A protein surface built from strands and loops, with charged side chains lying beside nonpolar ones, poses a mixed chemical problem. A binder has to cover the greasy spots without leaving nearby charges and backbone groups cut off from both water and partners. Our target, the UPF0235 protein GW769_09940 from Alphaproteobacteria, offers such a surface, and our binder is a nanobody (VHH). The structures here are computed rather than measured, so read every effect on binding as a prediction.

Target sequence: MKLTEHNNKVRLLVKLTPSASQNKLVSLEEDLLGEVILKAMVTVVPEKGQANKALIKLFSKSLNLPKSAFEIVRGELSRTKLFEIDCTAKELLQKFQSLKLP

Starting nanobody: EVQLVESGGGLVQPGGSLRLSCAASGFTRRIYIYAWFRQAPGKEREFVAESMRTDPPDYGASVVGRFTMSRDDSKNTVYLQMNSLRAEDTAVYYCAAEVLSPRLEASDYWGQGTLVTVSS

In silico complex, binder last:
């Protein structure tokens, strides 16, 4: 599994489930076409950017990076979002491996 | 460049059905997501449905079980079948497409919208 770097940052597709039973990183998956997708869930409703803020908070705590390291570059209103993460691909893969995502 | 044109909106009674279409043209082979959004008067734009390549469609909680999204890649067209329509479904419905470059540089394209009115 390889993460894509763009301008020394990682770009990653994230599929968000809002209004879920818990806040968690669910899985890191590669689809049939080779795109890497991080699946996550948050308990907050998808209104007024609340789900996006909760998602960034979850990422920051789970991956031990400041909230400022995370930017939604596309899909603010969508369930699937393109994130830019101020972290190297190597470091980010190591962080995901330490979380033992399925 | 990608262009999206919605059609199929109109006036329908509560409990009725409509099928929306969104025809894409241009560099459509790099489209990885098609999506439907809607915007009711005085409200923020709301997610309705999306279809990402081989994944099953995903739906907003307010429409799951009533709306069905499909895509026909041979015609570069996506559809939204809307059943059991309610007054709260009244909105301008937008088709959207996400295009990726080889370096995951994403571009969003939006249609002009089609009005759906469910009489109360």
């Amino acid at each position: 599994m390889k993460l894509t770097e763009h301008n020394n940052k990682v770009r990653l597709l994230v599929k968000l489930t809002p209004s879920a039973s818990q806040n968690k990183l669910v899985s890191l998956e590669e689809d049939l076409l080779g795109e890497v997708i991080l699946k996550a869930m948050v308990t907050v409703v998808p209104e007024k950017g609340q789900a996006n803020k909760a998602l960034i908070k979850l990422f920051s705590k789970s991956l031990n990076l400041p909230k400022s390291a995370f930017e939604i570059v596309r899909g603010e209103l969508s369930r699937t979002k393109l994130f830019e993460i101020d972290c190297t691909a190597k470091e980010l893969l190591q962080k995901f491996q330490s979380l033992k995502l399925p | 460049e990608v262009q999206l044109v919605e059609s199929g909106g109109g006036l329908v009674q509560p409990g009725g059905s409509l099928r929306l279409s969104c025809a894409a043209s241009g560099f459509t082979r790099r489209i990885y997501i098609y999506a439907w959004f809607r915007q009711a008067p005085g409200k923020e734009r709301e997610f309705v449905a999306e279809s990402m390549r081989t994944d099953p469609p995903d739906y907003g909680a307010s429409v799951v079980g009533r709306f069905t999204m499909s895509r026909d890649d041979s015609k570069n067209t996506v559809y939204l079948q809307m059943n059991s329509l309610r007054a709260e479904d009244t909105a301008v419905y937008y088709c959207a497409a996400e295009v990726l470059s080889p370096r995951l540089e994403a571009s969003d394209y939006w249609g002009q919208g089609t009005l759906v009115t469910v009489s109360s």

Residues are numbered sequentially along each chain, not by an antibody scheme. Each step makes replacements in the binding loops (CDR1, CDR2 and CDR3) of the best design so far and is compared with it. The starting nanobody has no reliable placement on the target.

## Step 1: Positions 98 and 106

Glu98→Asp and Ala106→Lys, both in CDR3, are together predicted to be harmful. One shortens an acidic side chain, and the other exchanges a methyl group for a long, positive one. Neither the old nor the new design docks convincingly, so contacts cannot explain the difference.

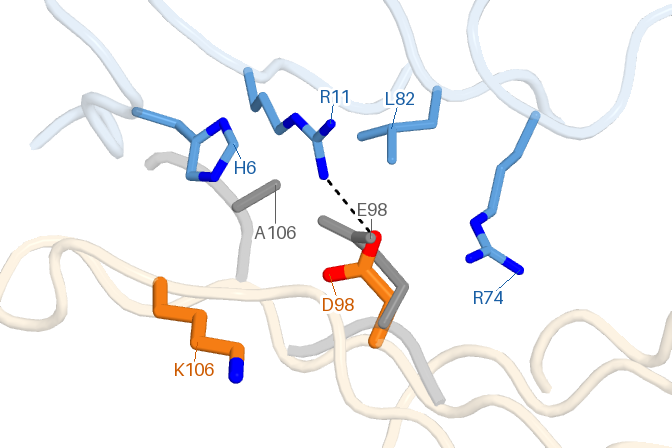
Glu98→Asp and Ala106→Lys near target His6, Arg11, Arg74 and Leu82, with the old binder laid onto the new pose, old side chains gray, new ones orange and target residues blue. Throughout, dashed lines are the polar contacts of just the one model drawn; only those that persist from model to model count as bonds in the text.

## Step 2: Positions 50 and 98

With Glu50→Ile in CDR2 and Glu98→Pro in CDR3, the design comes out behind in the prediction. Both replacements remove a negative charge, and proline also restricts the backbone. The placement remains uncertain, and we cannot tell which matters more.

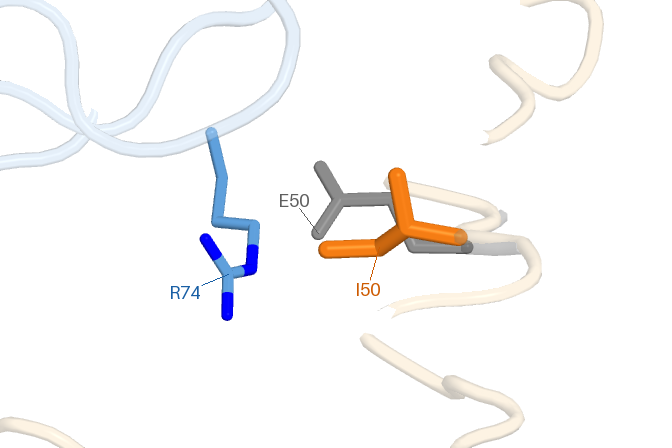
Glu50→Ile and target Arg74, with the old binder laid onto the new pose.

## Step 3: Positions 33, 103, 104 and 108

Ile33→Phe in CDR1 joins Arg103→Gly, Leu104→Gln and Asp108→Glu in CDR3, and the result is expected to be a weaker binder. CDR1 gains bulk, while CDR3 loses a positive charge and a nonpolar side chain. There is still no dependable interface to interpret.

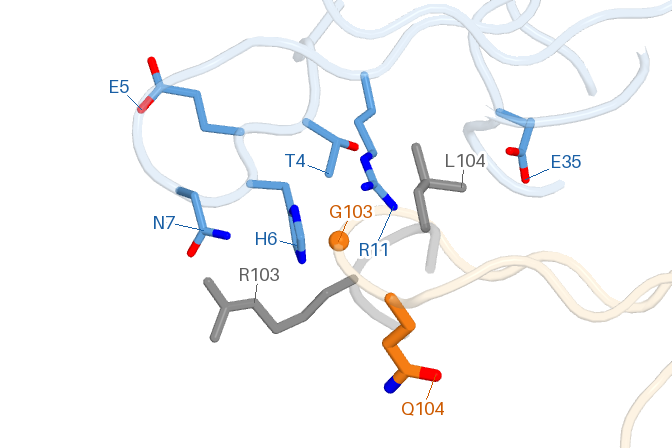
Leu104→Gln and Arg103→Gly with target Thr4, His6, Arg11 and Glu35.

## Step 4: Position 50

Glu50→Gln alone is predicted to be harmful. Glutamine has nearly the shape of glutamate but no charge, which suggests that the carboxylate is useful at this CDR2 position. Neither model is certain enough to identify a partner for it.

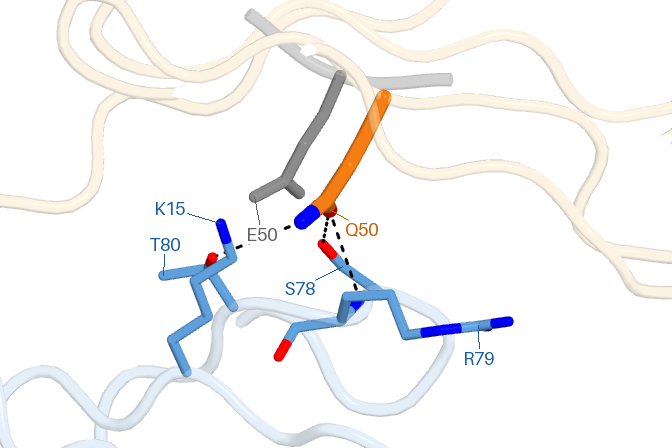
Glu50→Gln with target Lys15, Ser78, Arg79 and Thr80.

## Step 5: Positions 50, 98, 104 and 106

The combination of Glu50→Lys, Glu98→Val, Leu104→Val and Ala106→Thr comes out behind in the prediction. It reverses a charge in CDR2 and gives CDR3 side chains that branch close to the backbone. Without a trustworthy pose the cause stays open, and the starting nanobody remains the best design so far.

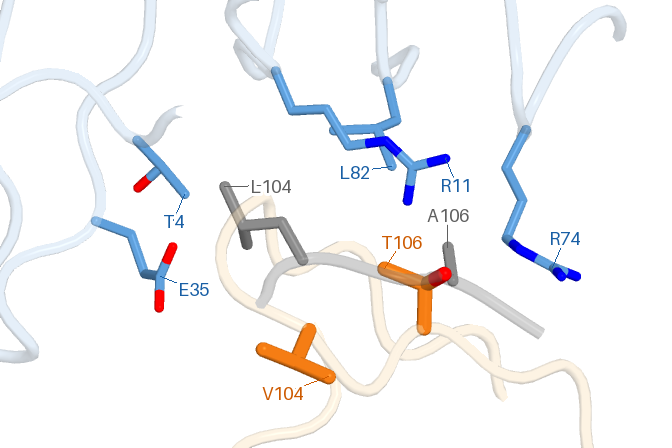
Leu104→Val and Ala106→Thr with target Thr4, Arg11, Glu35, Arg74 and Leu82.

## Step 6: Position 106

Ala106→Gly in CDR3 is predicted to be helpful and is carried forward. The nanobody now takes a defined position, in which Gly106 makes a backbone hydrogen bond to target Arg74. Glycine has no side chain and reaches backbone angles that are costly for alanine, so it may let the loop settle against the arginine.

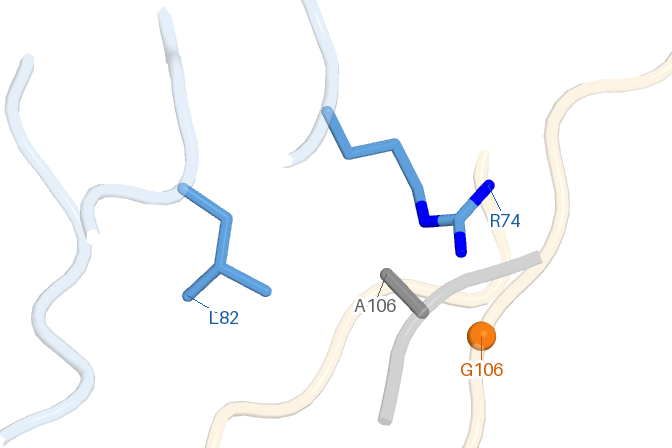
Ala106→Gly with target Arg74 and Leu82.

## Step 7: Position 100

Leu100→Ile in CDR3 is predicted to be harmless, with no clear gain. Leucine rests against target Leu13 and Arg74. Isoleucine keeps these contacts and adds target Leu82, while binder Asp108 trades packing against Arg74 for a salt bridge with it. This patch seems to accept either isomer, and Leu100 stays.

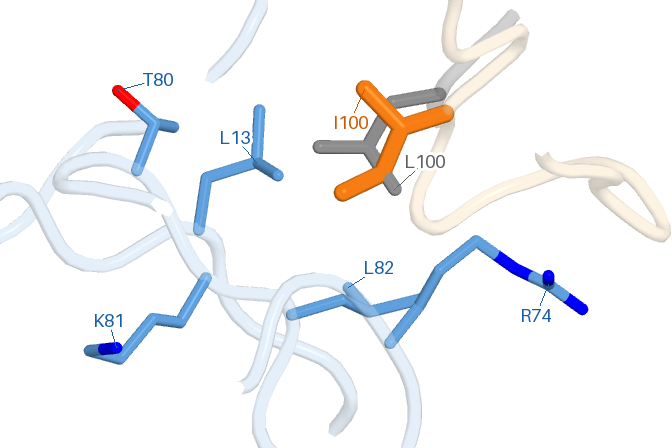
Leu100→Ile with target Leu13, Arg74, Thr80, Lys81 and Leu82.

## Step 8: Position 33

Ile33→Asp in CDR1 is expected to give a far weaker binder. The isoleucine lies against target Thr80, whereas the aspartate variant has no reliable placement. A likely reason is that a carboxylate is costly to strip of water and makes a poor substitute for a hydrocarbon contact.

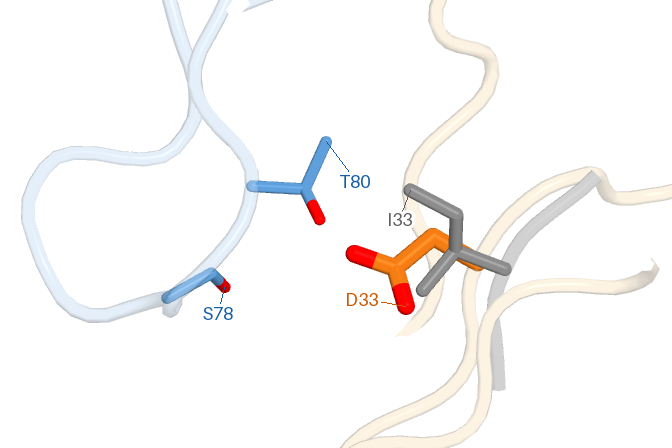
Ile33→Asp with target Ser78 and Thr80.

## Step 9: Positions 33 and 101

Ile33→Leu with Ser101→Asp comes out ahead in the prediction, and both are kept. Binder Leu33 preserves the contact with target Thr80. In CDR3, Ser101 only grazes target Glu35 and Leu82, and Asp101 puts a negative charge near Glu35, which would ordinarily be unfavorable.

The gain may lie elsewhere in the loop. Binder Val99 and Leu104 acquire backbone hydrogen bonds to target Arg74, and binder Asp108 leaves Arg74 to bond with the backbone of target Gly75. Hydrogen bonds from binder Tyr32 to target Asp31 and from binder Gly106 to Arg74 are lost. Neither replacement can be credited alone.

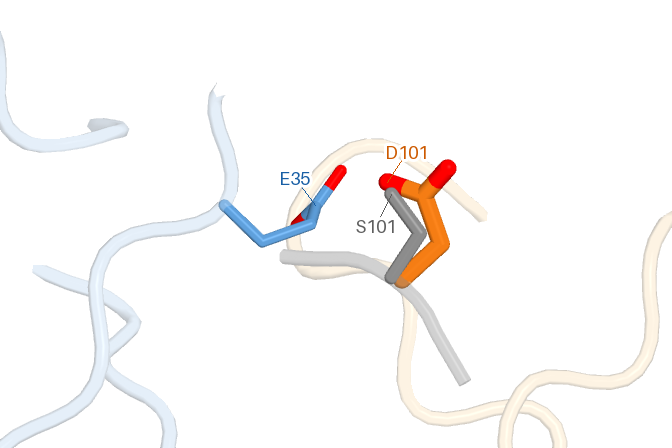
Ser101→Asp with target Glu35.

## Step 10: Positions 53 and 55

In CDR2, Arg53→Phe and Asp55→Phe are together predicted to be very harmful. Beforehand, Arg53 just brushes target Leu33, and Asp55 target Lys15; afterward, the pose is uncertain. Such light contacts hardly explain the loss, though exchanging charges for aromatic rings may disturb the loop.

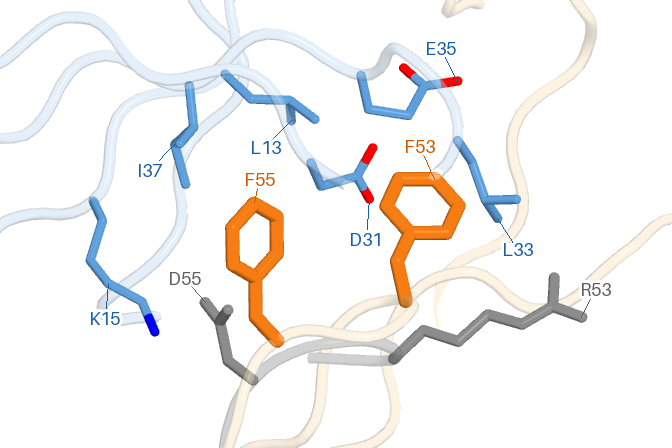
Arg53→Phe and Asp55→Phe with target Lys15, Asp31, Leu33 and Glu35.

## Step 11: Position 108

Asp108→Glu in CDR3 comes out behind in the prediction. The longer acid lies against target Arg74 instead of bonding to the backbone of Gly75. Binder Tyr32, Met52 and Asp55 gain contacts with target Asp31, Ile37 and Lys15, respectively. Meanwhile, binder Glu98 and Val99 lose hydrogen bonds to target Ser78 and Arg74, and binder Leu100 leaves target Thr80. In this design, the extra methylene appears to loosen the fit of CDR3.

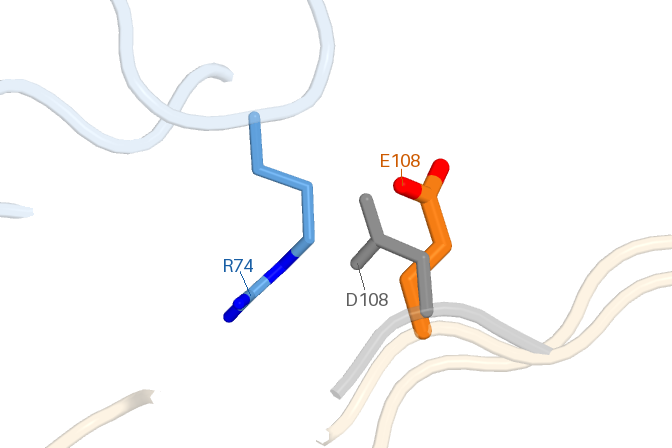
Asp108→Glu and target Arg74, with the old binder laid onto the new pose.

## Step 12: Positions 32, 33, 103 and 108

A design carrying Tyr32→Phe, Leu33→Phe, Arg103→Ser and Asp108→Ser is expected to be a much weaker binder. It removes the Tyr32 hydroxyl and the Arg103 charge, from residues that respectively hydrogen-bond and form a salt bridge with target Glu35. It also enlarges the residue resting on target Thr80 and shortens the one bonded to the Gly75 backbone. No convincing pose survives, and any of these changes could contribute.

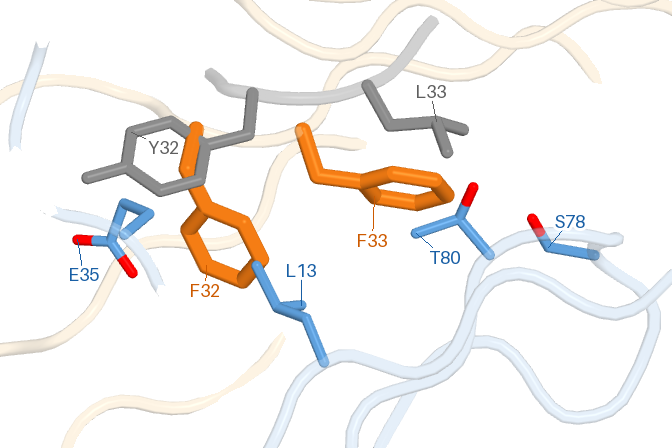
Leu33→Phe and Tyr32→Phe with target Leu13, Glu35, Ser78 and Thr80.

## Step 13: Positions 98 and 99

Glu98→Ile and Val99→Leu in CDR3 put the design far ahead in the prediction, and both are carried forward. Position 98 gives up a hydrogen bond to target Ser78 and packs against Arg74 and Gly75, while position 99 keeps its backbone bond to Arg74. Binder Asp101 and Gly106 gain backbone bonds to that arginine, and framework Phe37 meets target Ser78, although binder Pro102 leaves target Leu82.

Arginine has a hydrocarbon stem as well as a charged tip. The pair plausibly suits both parts, supplying nonpolar cover while arranging the loop for hydrogen bonding.

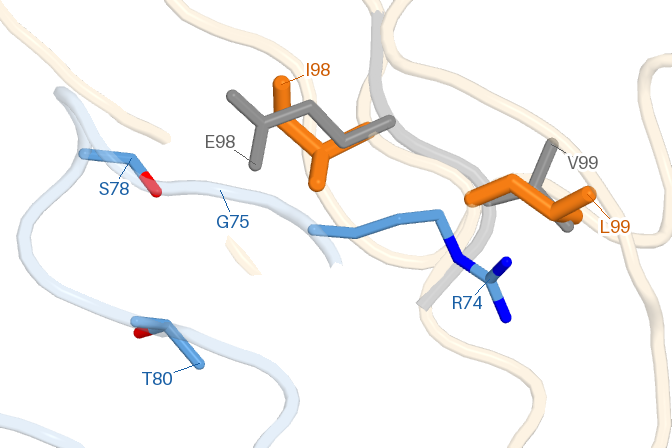
Glu98→Ile and Val99→Leu with target Arg74, Gly75, Ser78 and Thr80.

## Step 14: Positions 50 and 101

Glu50→Met with Asp101→Asn is predicted to be strongly harmful. Glu50 lies against target Arg79 and hydrogen-bonds to the backbone of Arg79 and Thr80 and to the Thr80 side chain. Asp101 makes a backbone bond to target Arg74. With both replaced, the placement becomes unreliable. Methionine cannot reproduce the polar network of glutamate, so position 50 is the likelier cause, in keeping with step 4, but it is not isolated here.

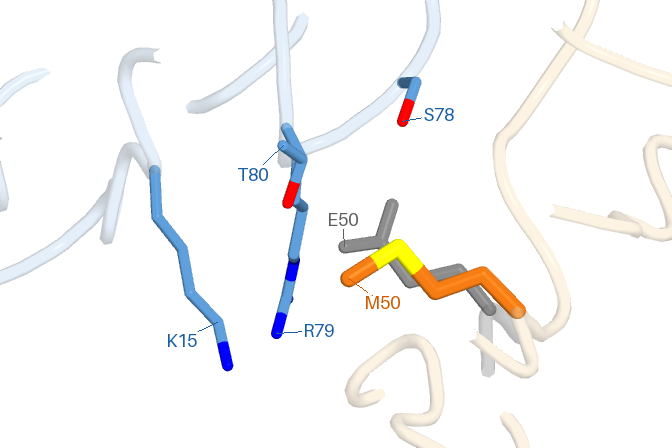
Glu50→Met with target Lys15, Ser78, Arg79 and Thr80.

## Step 15: Positions 52, 54, 98 and 100

Met52→Ser, Thr54→Gly, Ile98→Glu and Leu100→Val leave the design far behind in the prediction. In CDR2, Met52 only skims target Thr80, and Thr54 has no lasting contact. In CDR3, Ile98 covers target Arg74 and Gly75, and Leu100 covers Leu13 and Thr80. The variant no longer docks clearly, perhaps because so much nonpolar surface goes at once.

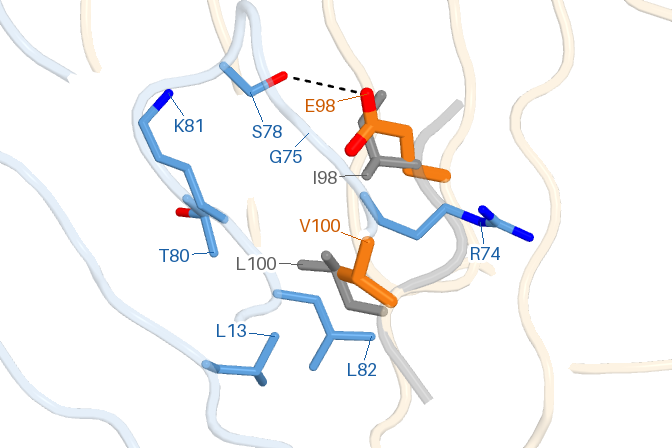
Leu100→Val and Ile98→Glu with target Leu13, Arg74, Gly75 and Thr80.

## Step 16: Positions 58, 99, 101 and 108

Together, Asp58→Thr, Leu99→Gln, Asp101→Gly and Asp108→His are expected to make a far weaker binder. In CDR2, the salt bridge from Asp58 to target Arg79 gives way to faint contact with Lys15 and Arg79. Positions 99 and 101 lose their backbone bonds to target Arg74, and position 108 loses its bond to Gly75 and merely brushes Arg74.

Binder Ile98, Leu100 and Pro102 also lose packing. New contacts, including a salt bridge from binder Asp55 to target Lys15, apparently cannot compensate.

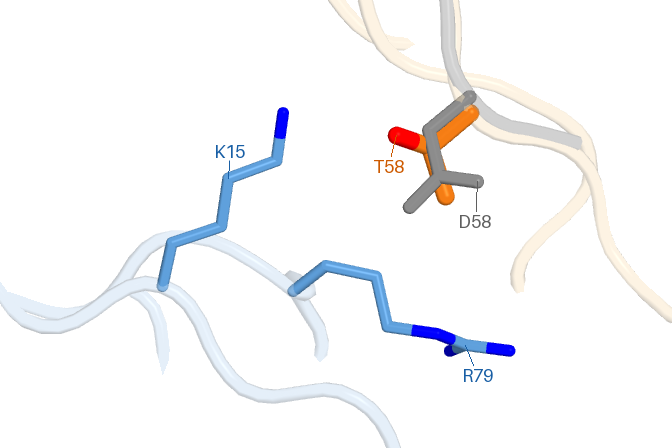
Asp58→Thr with target Lys15 and Arg79.

## Step 17: Position 33

Leu33→Asn in CDR1 is predicted to be very harmful. Both side chains make only glancing contact with target Ser78 and Thr80, so direct contacts explain little. Binder Glu50 gains a hydrogen bond to Ser78, but binder Phe37 and Ile98 lose their packing on target Ser78 and Arg74, respectively. Leucine may support neighboring residues in a way that a polar amide of similar size cannot.

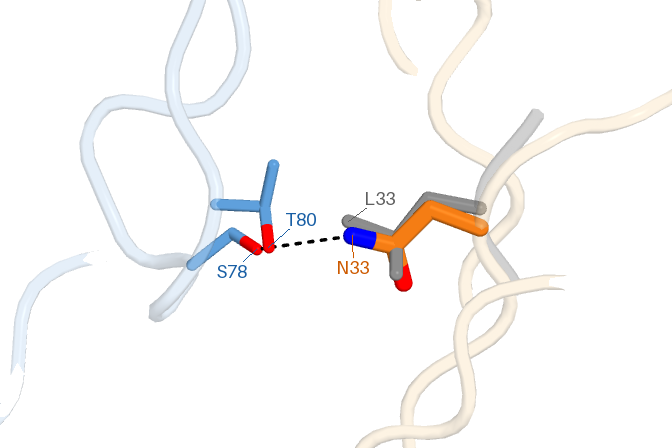
Leu33→Asn with target Ser78 and Thr80.

## Step 18: Positions 33 and 54

Leu33→Thr with Thr54→Gly comes out far behind in the prediction. Position 33 loses its light touch on target Ser78 and Thr80, and position 54 has no stable partner before or after. Binder Pro102 gains contact with target Glu35, but binder Phe37, Arg53 and Asp58 lose their interactions with target Ser78, Leu33 and Arg79, respectively. This fits a supporting role for the binder's leucine, although the glycine may contribute.

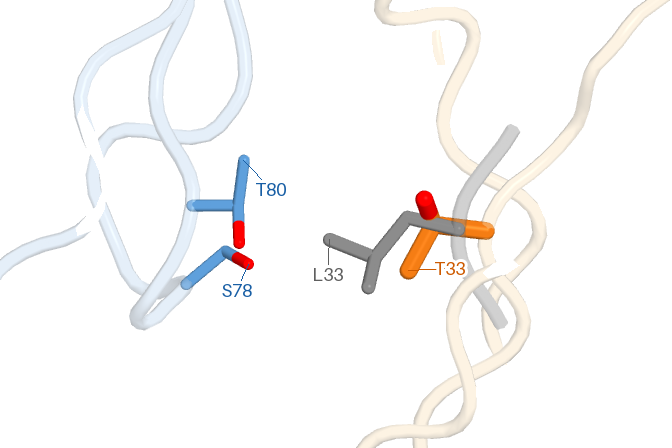
Leu33→Thr with target Ser78 and Thr80.

## Step 19: Positions 34, 52, 55 and 108

Tyr34→Met, Met52→Phe, Asp55→Gly and Asp108→Glu are jointly predicted to be helpful, and all are kept. Where Met52 scarcely reaches target Thr80, the broad ring of Phe52 packs against both Leu13 and Thr80. Glu108 retains the bond to the target Gly75 backbone and adds packing on Arg74, and binder Arg53 gains contact with target Glu35. Positions 34 in CDR1 and 55 in CDR2 have no steady target partner in either design.

Recall that Asp108→Glu alone is predicted to be harmful in step 11. Its changed surroundings may now accommodate it, or the other replacements may outweigh its cost.

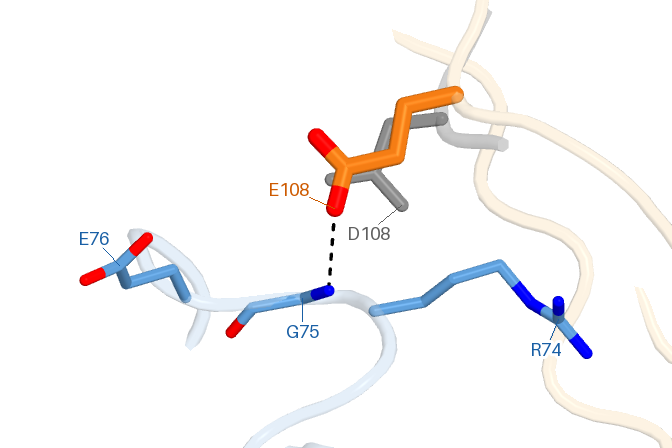
Asp108→Glu with target Arg74, Gly75 and Glu76.

## What the predictions favor

The design from step 19 is the best overall and is expected to be a far stronger binder than the start, with a confidently modeled interface. It carries Ile33→Leu, Tyr34→Met, Met52→Phe, Asp55→Gly, Glu98→Ile, Val99→Leu, Ser101→Asp, Ala106→Gly and Asp108→Glu.

Final nanobody: EVQLVESGGGLVQPGGSLRLSCAASGFTRRIYLMAWFRQAPGKEREFVAESFRTGPPDYGASVVGRFTMSRDDSKNTVYLQMNSLRAEDTAVYYCAAILLDPRLEGSEYWGQGTLVTVSS

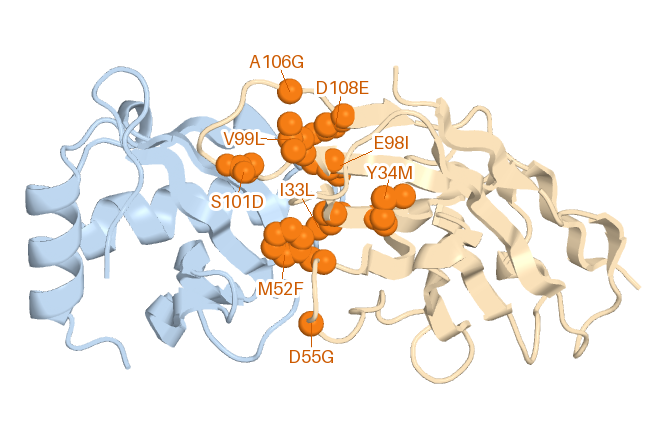
The whole final complex, with the target pale blue, the binder pale orange and side chains that differ from the start as orange spheres.

The predictions favor a CDR3 that fits around target Arg74 and Gly75. Binder Leu99, Leu104 and Gly106 supply backbone hydrogen bonds, Ile98 supplies nonpolar packing, and an acid at 108 bonds to the target backbone. Nearby, target Leu13, Thr80 and Leu82 suit nonpolar cover, provided by binder Phe52, Pro102 and leucine or isoleucine at 100. Framework Phe37, Phe47 and Trp110 extend that cover over target Leu77, Ser78 and Arg79.

Charged side chains are favored where they have partners: binder Glu50 at target Arg79 and Thr80, binder Asp58 at target Lys15 and Arg79, and binder Arg53 and Arg103 at target Asp31 and Glu35, respectively. Of these, only Glu50 is tested alone.

The predictions argue against a polar residue at binder position 33, against removing the carboxylate at 50, and against combinations that strip nonpolar surface from CDR3 or pull its backbone away from target Arg74.